The target is the HTH-type transcriptional regulator SarZ from Bacillota.

Target sequence: MTTNLETMLNYFTQIRRYYANELNKRLKDINLSPNEISILILLSNNHFITTSSQLVVLLGVSKGLISRSIDALVKKELIECKRDSEDKRVVHLYLTDKADEVSKVLQLEIEKINTEILDDIPEERIKIMEETMIDIANAFKSKNDESEFK

Starting minibinder: FDFRKFARGGTKLSQTMYFIVIKAHEYAERGKITDEKSVNEVADLIVRDAKANGFVFSPEEERAVRKMAKRRLRKYLQ

The predicted pose of the binder on its target:
Amino acid sequence: MTTNLETMLNYFTQIRRYYANELNKRLKDINLSPNEISILILLSNNHFITTSSQLVVLLGVSKGLISRSIDALVKKELIECKRDSEDKRVVHLYLTDKADEVSKVLQLEIEKINTEILDDIPEERIKIMEETMIDIANAFKSKNDESEFK
Amino acid sequence: FDFRKFARGGTKLSQTMYFIVIKAHEYAERGKITDEKSVNEVADLIVRDAKANGFVFSPEEERAVRKMAKRRLRKYLQ
């Protein structure tokens, strides 16, 4: 039995990969690879992510692919790099203002994909999934089952 | 709770889980994970680091985050 954290991380990886591929297919004019899209979404939603090493760990792809994707994003002026003042081996990645425009386009298309994917799933099952995710955060409360049944 | 936002990494829970993964890896790379005592100590550091990065936890959430951090950190005990 895998832990709740590891199981959820596997789901996140599958879902993120699907979105990145779909956005790449649907938004050909945006000229972003699936990995470039994944990087932008992660950085946009998680301000504590600032290094390529962190992206390698989270995305589970090679360092070479991450490096090429970052170089492409820098050339497109969507990411800026700033070397750490105390450890010159560390480079920090920051979204640019131009990335805000791209993020709005990505967000609009994500909402369309969300609607299409979840359209055939009964709303009650979606609510059960959402309740289950909340319960995972509370997994160590030995008395929760009594409050839920009373 | 917005499952669609959660699935793409935009909710408090998903952000917390990504934070734990990153910090556990970073502490492990620094040689900080050597035994169960260090797992407990680093889990406390990860909770502290999360608060320093703007996460706000109820007492119940903090206990859950600590347990998730410990489980992830134990993967480095080899």

All structures and outcomes here are computed predictions rather than measurements.

Q: Is predicted binding diminished in the binder variant Y18→L + H25→Y?

A: No, it is essentially undiminished. Both positions lie on binder helix 2. Leucine 18 keeps the tyrosine's contacts with target F12, F48 and L58 but gives up L9 and L42, while tyrosine 25 rests on target V57 as histidine does. A smaller hydrophobe may suffice at 18 here, unless the two mutations offset each other. The starting design remains the incumbent, the best so far, on which each step builds until a variant beats it.

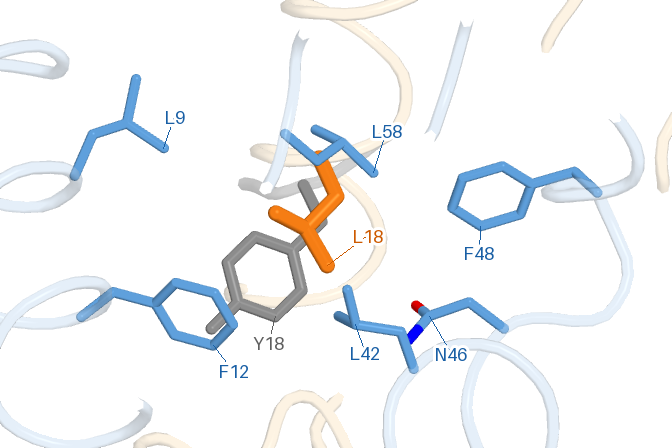
Y18→L near target F12, F48 and L58, with the old side chain gray, the new one orange and target residues blue. The close-ups each come from a single predicted structure, whose polar contacts are dashed; some don't hold up in repeat predictions, and the text doesn't count them.

Q: Where does G10→Q + R71→F land relative to the incumbent?

A: On par, by prediction. Glutamine 10, in a loop, hydrogen-bonds to target N45, and phenylalanine 71, on helix 4, lies against target T2 and L5. The original residues only graze the target. Binder F6 loses target M133, however, and with no net benefit neither mutation is kept.

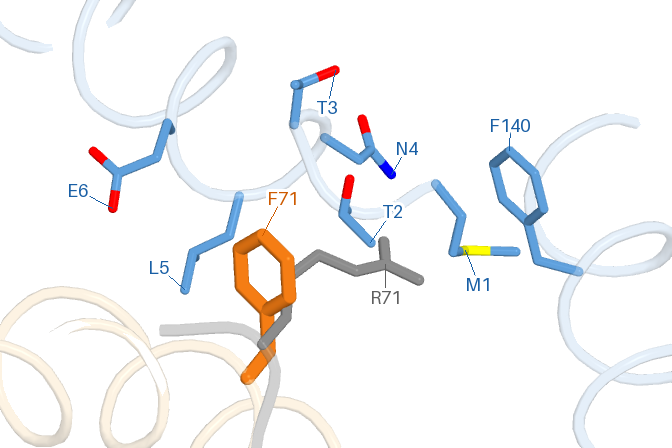
R71→F beside target T2, N4 and L5.

Q: Is R71→Y a gain, a loss or neutral for predicted binding?

A: Neutral. Tyrosine trades the arginine's glancing contacts with target N4 and F140 for packing against L5, while binder F6 again loses target M133. An aromatic ring here seems to offer little, and the incumbent stands.

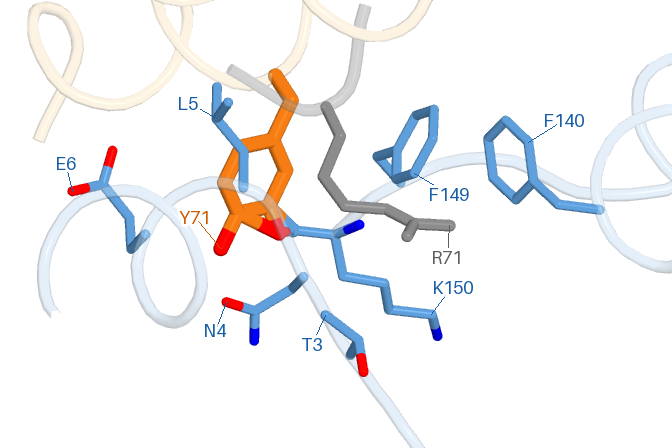
R71→Y beside target N4, L5 and F140.

Q: Would ordering I22→Q + E60→K be expected to give me a better binder?

A: No, a far worse one is predicted. In the incumbent, I22 on helix 2 nestles among target F48, I49, Q54 and L58, and E60 on helix 4 meets target K141. The variant cannot be placed reliably. A polar amide in a mostly greasy patch could be responsible, as could one lysine facing another.

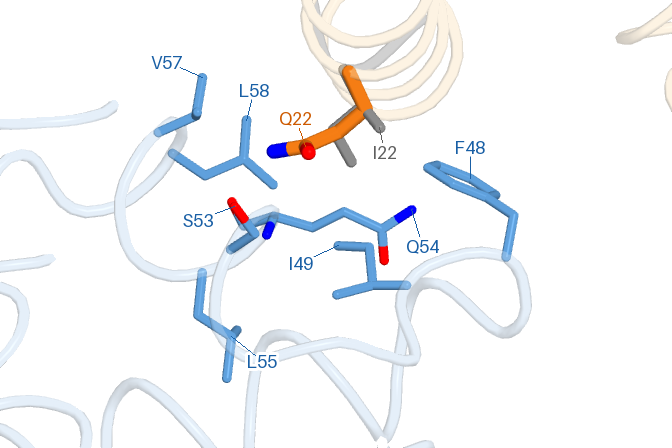
I22→Q overlaid on the incumbent's pose, among target F48, I49, Q54 and L58.

Q: Does G9→H + I22→Y diminish modelled binding?

A: Yes, greatly. Binder G9 is a loop residue skimming target N45 and N46, so both mutations add bulk near the target. Crowding is plausible, but with no trustworthy model of the complex, neither the cause nor the responsible mutation is clear.

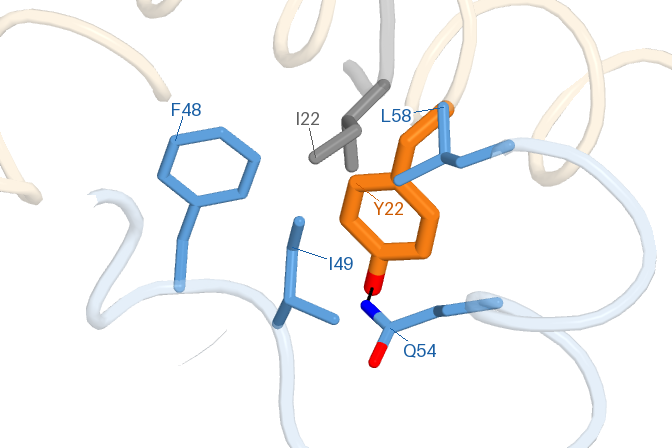
I22→Y with target F48, I49, Q54 and L58.

Q: Where does Q15→F rank against the incumbent?

A: Far below it in predicted binding. Q15, on binder helix 2, hydrogen-bonds to the backbone of target N45. A phenylalanine side chain cannot make that bond and needs more room. Either could explain the drop, though the variant has no dependable pose to inspect.

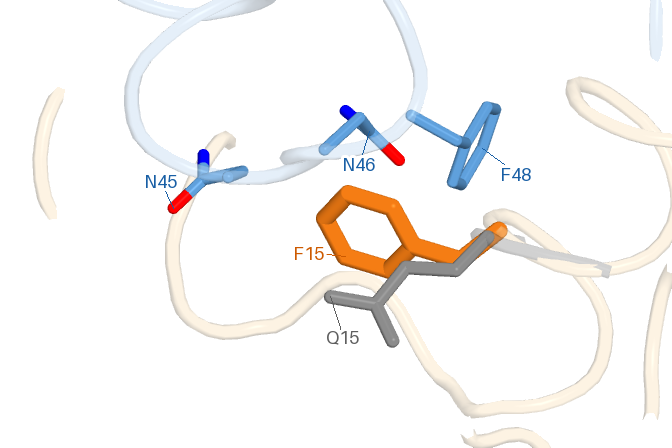
Q15→F overlaid on the incumbent's pose, near target N45, N46 and F48.

Q: Does I22→S + E26→N count as a gain, a loss or neutral?

A: A predicted loss. Of the isoleucine's target partners, serine keeps only F48. One turn along helix 2, the shorter asparagine gives up E26's hydrogen bond to target Q54. Either change may hurt, and a new contact between binder H25 and target S53 does not rescue the design.

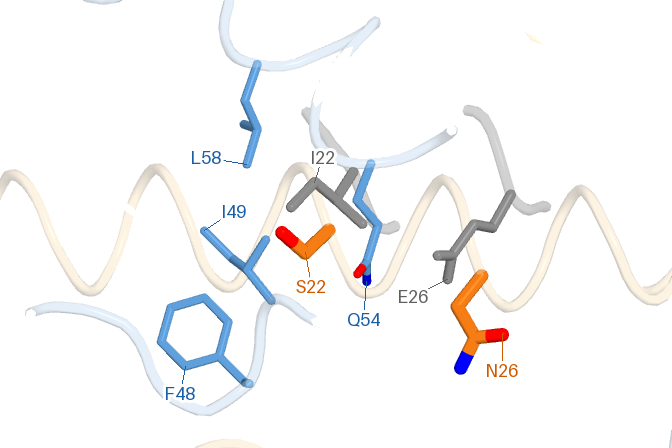
I22→S + E26→N facing target F48, I49, Q54 and L58.

Q: If I order I22→N, should I expect a better binder than I have now?

A: No, the prediction is far worse, and the binding pose becomes uncertain. This step isolates position 22. Asparagine is close to isoleucine in size but polar, which suggests that the patch around target F48, I49 and L58 needs a well-fitting nonpolar partner.

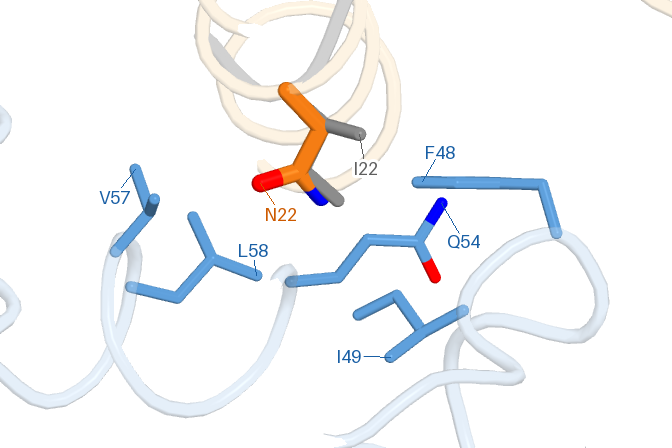
I22→N overlaid on the incumbent's pose, near target F48, I49 and L58.

Q: Is computed binding diminished by K67→W?

A: No, it is about the same. K67 on helix 4 only brushes target F140, whereas tryptophan lies against F140 and N144. Binder A7 also gains contact with target Y19, and binder R8 a backbone hydrogen bond to target N45. The added contacts bring no evident advantage, so the mutation is dropped.

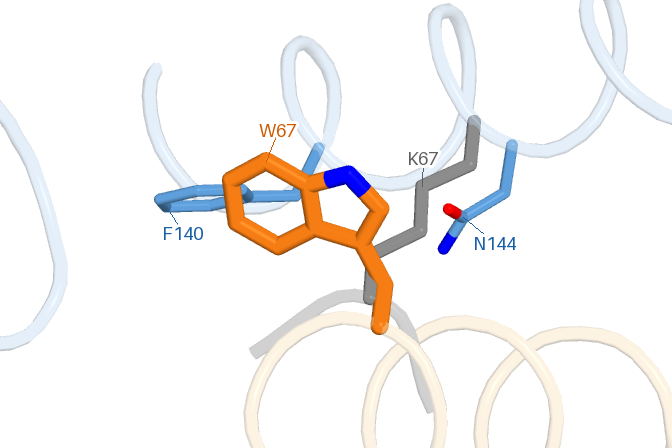
K67→W beside target F140 and N144.

Q: Where does L13→W + I22→S land relative to the incumbent?

A: Below it, by prediction. L13 on helix 2 scarcely reaches target M8 and M133, and tryptophan finds no lasting partner. Serine 22 retains only a faint touch on target Q54, and binder E26 loses its hydrogen bond to that residue. The contacts point toward position 22, although the pair leaves that unproven.

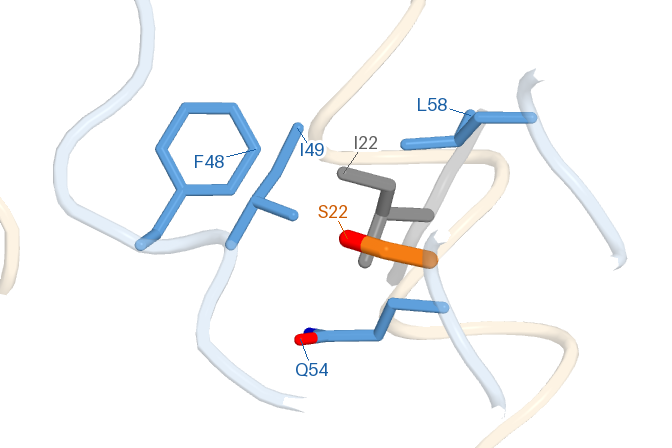
I22→S among target F48, I49, Q54 and L58.

Q: Is I22→Y alone a gain, a loss or neutral?

A: A predicted loss, though milder than when paired with G9→H. Tyrosine still meets target F48, Q54 and L58 but misses I49, and a new backbone hydrogen bond between binder R8 and target N45 does not make up for it. Shape appears to matter at 22 as well as hydrophobicity.

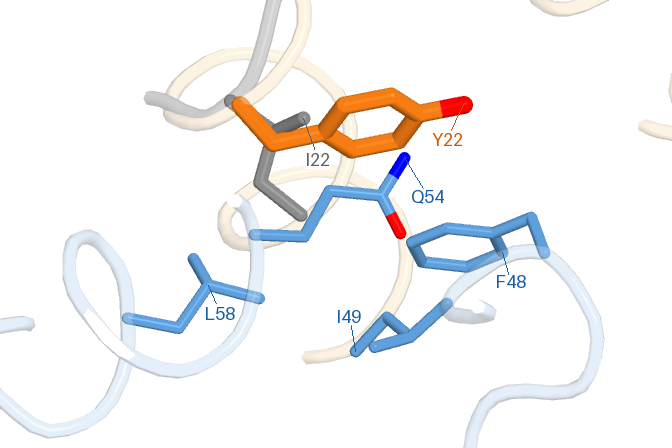
I22→Y among target F48, I49, Q54 and L58.

Q: Would ordering R8→Y be expected to give me a better binder?

A: Yes, a better one is predicted. R8 on helix 1 leans on target I110. Tyrosine instead settles among target R16, S38, I41 and L42, hydrogen-bonding to S38 and the backbone of R16, while its own backbone bonds to N45 and N46. Binder A7 gains packing with target F12 and a backbone bond to R16, though binder M17 loses target L9. A neutral ring with a hydroxyl tip plausibly suits this partly greasy, partly polar site, where target R16 would disfavor another positive charge. This variant becomes the incumbent.

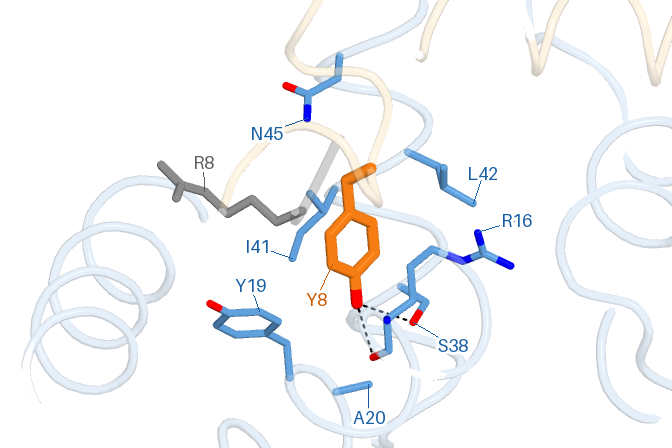
R8→Y with target R16, S38, I41, L42 and N45.

Q: Does Y18→W diminish predicted binding?

A: Yes, sharply. In the new incumbent, Y18 hydrogen-bonds to target R16 besides touching L9, F12, L42, F48 and L58. Tryptophan loses that bond and L42. Binder M17 and V21 also lose target F12 and L58, respectively, although binder K67 gains target N144. Since leucine is tolerated without L42 in the first step, the likelier causes are excess bulk and the loss of the newly formed R16 bond.

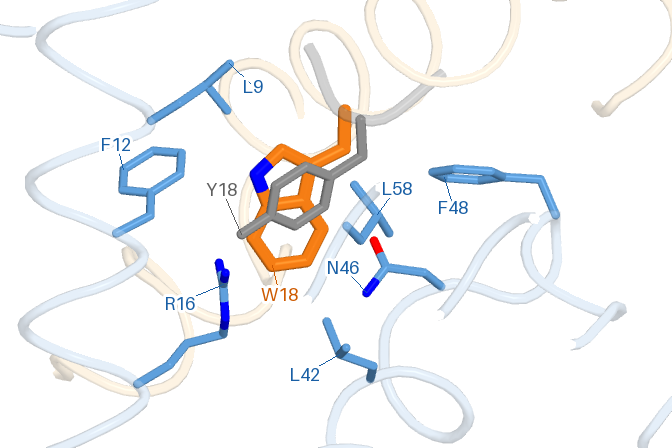
Y18→W among target F12, R16, L42, F48 and L58.

Q: Where does K67→R + R71→S rank against the incumbent?

A: Above it in predicted binding. On helix 4, arginine 67 just grazes target A139, where lysine has no stable contact, and serine 71 gives up marginal contacts with target N4 and L5. These small changes do not explain the result, and neither mutation can be credited alone. Both are carried forward.

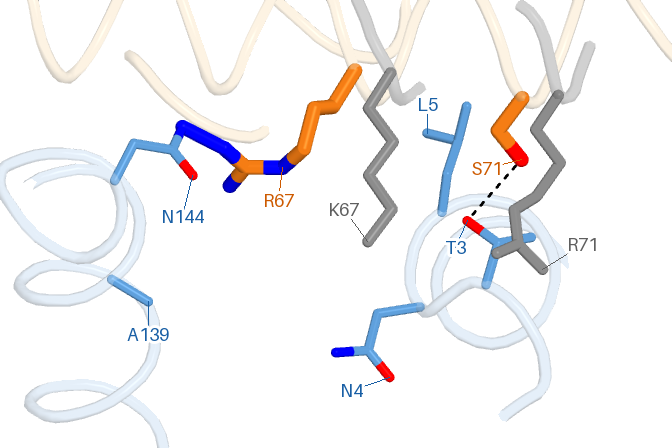
K67→R + R71→S near target N4, L5 and A139.

Q: Is R4→A a gain, a loss or neutral for modelled binding?

A: A gain. R4 on helix 1 contacts target Y19 and N114; alanine keeps Y19 and exchanges N114 for I110. A small, helix-favoring side chain may fit against these hydrophobic residues more comfortably than a long, charged one. The mutation joins the incumbent.

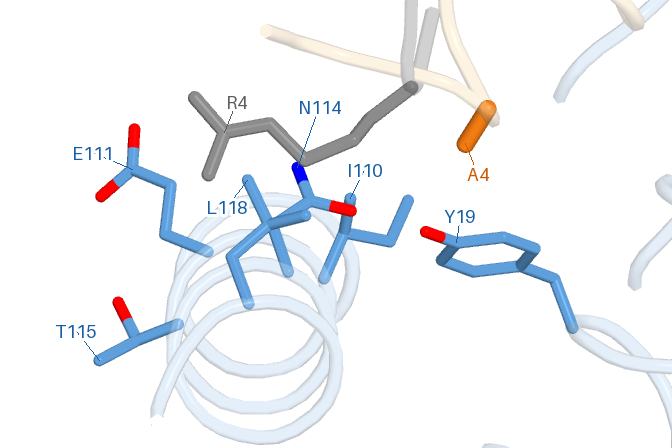
R4→A beside target Y19, I110 and N114.

Q: If I order L13→A + I20→Y, should I expect a better binder?

A: No, a worse one is predicted. In the incumbent, L13 now rests against target A137 and F140. Alanine loses both, and binder M68 also parts from target F140. Tyrosine 20 on helix 2 reaches target L5, where isoleucine has no lasting contact, and binder A7 and M17 pick up target R16 and L9, respectively. Reduced packing around F140 may outweigh these additions, or the tyrosine may itself be disruptive.

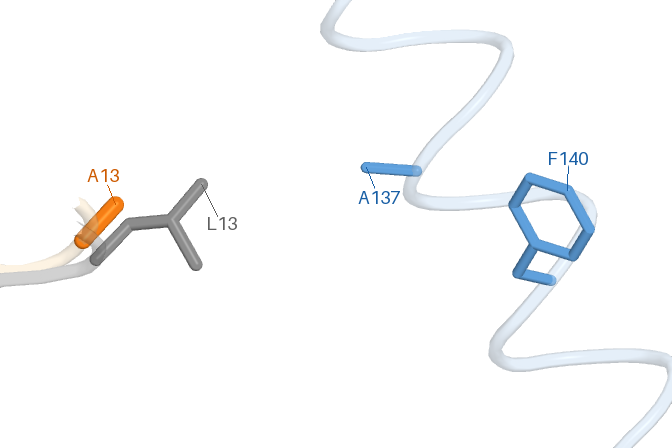
L13→A facing target A137 and F140.

Q: Is predicted binding diminished in K5→L + Y18→Q?

A: Yes, severely. Position 5 on helix 1 has no persistent target partner with either side chain. Glutamine 18 keeps only target L58, losing L9, F12, L42, F48 and the hydrogen bond to R16. Binder L13 also loses target A137, while binder A7 gains a backbone bond to target R16. Lost hydrophobic packing at 18 is the likeliest cause, though it is not isolated.

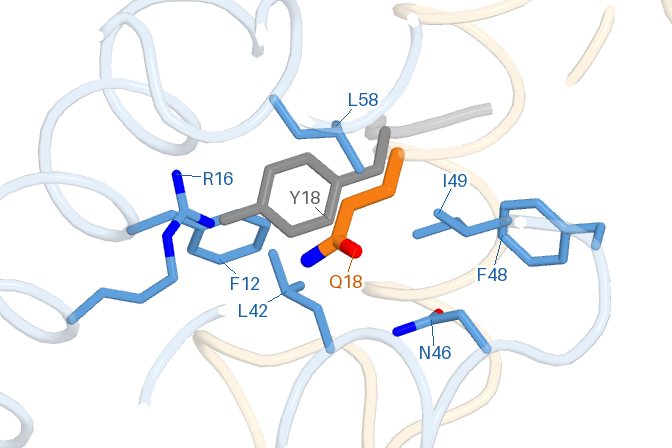
Y18→Q among target F12, R16, L42, F48 and L58.

Q: Where does L13→A + F19→Y land relative to the incumbent?

A: On par, by prediction. Alanine 13 loses target A137 but this time keeps F140, and tyrosine 19 on helix 2 meets target F48 as phenylalanine does. L13→A is thus not always costly, hinting that its earlier result depends on I20→Y. Neither mutation is kept.

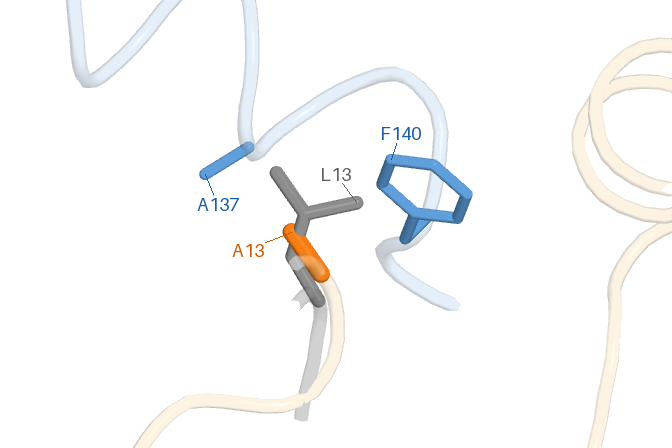
L13→A beside target A137 and F140.

The best design overall carries R4→A + R8→Y + K67→R + R71→S. It ranks far above the start in predicted binding, and its interface is modelled with confidence.

Final sequence: FDFAKFAYGGTKLSQTMYFIVIKAHEYAERGKITDEKSVNEVADLIVRDAKANGFVFSPEEERAVRRMAKSRLRKYLQ

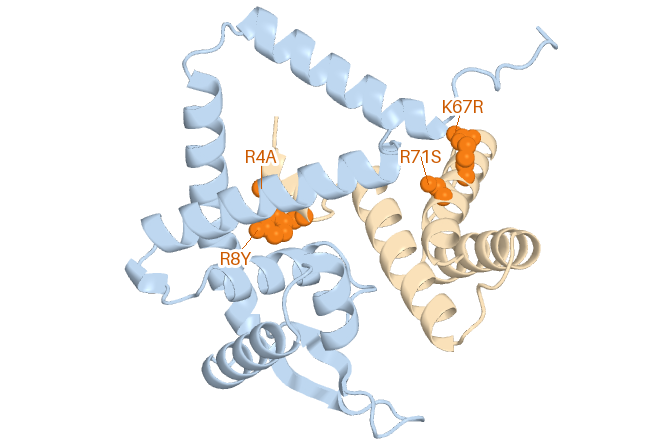
The final complex, with the target pale blue, the binder pale orange and side chains that differ from the start as orange spheres.

Against SarZ, the predictions favor a binder whose helix 2 fits the hydrophobic surface around target F12, F48 and L58. Binder position 22 prefers isoleucine, as every variant with a polar or aromatic replacement fares worse. Position 18 does well with tyrosine, which combines broad packing with a hydrogen bond to target R16; leucine is tolerated in one early pairing. Position 15 favors glutamine, which bonds to the backbone of target N45.

On helix 1, the predictions favor tyrosine at 8, reaching target R16, S38, I41 and L42, and alanine at 4, against target Y19 and I110. On helix 4, arginine 67 and serine 71 are favored as a pair, for unclear reasons. They argue against replacing binder I22, putting phenylalanine at 15, or putting tryptophan or, probably, glutamine at 18. Aromatic rings at 67 or 71 add contacts without improving predicted binding.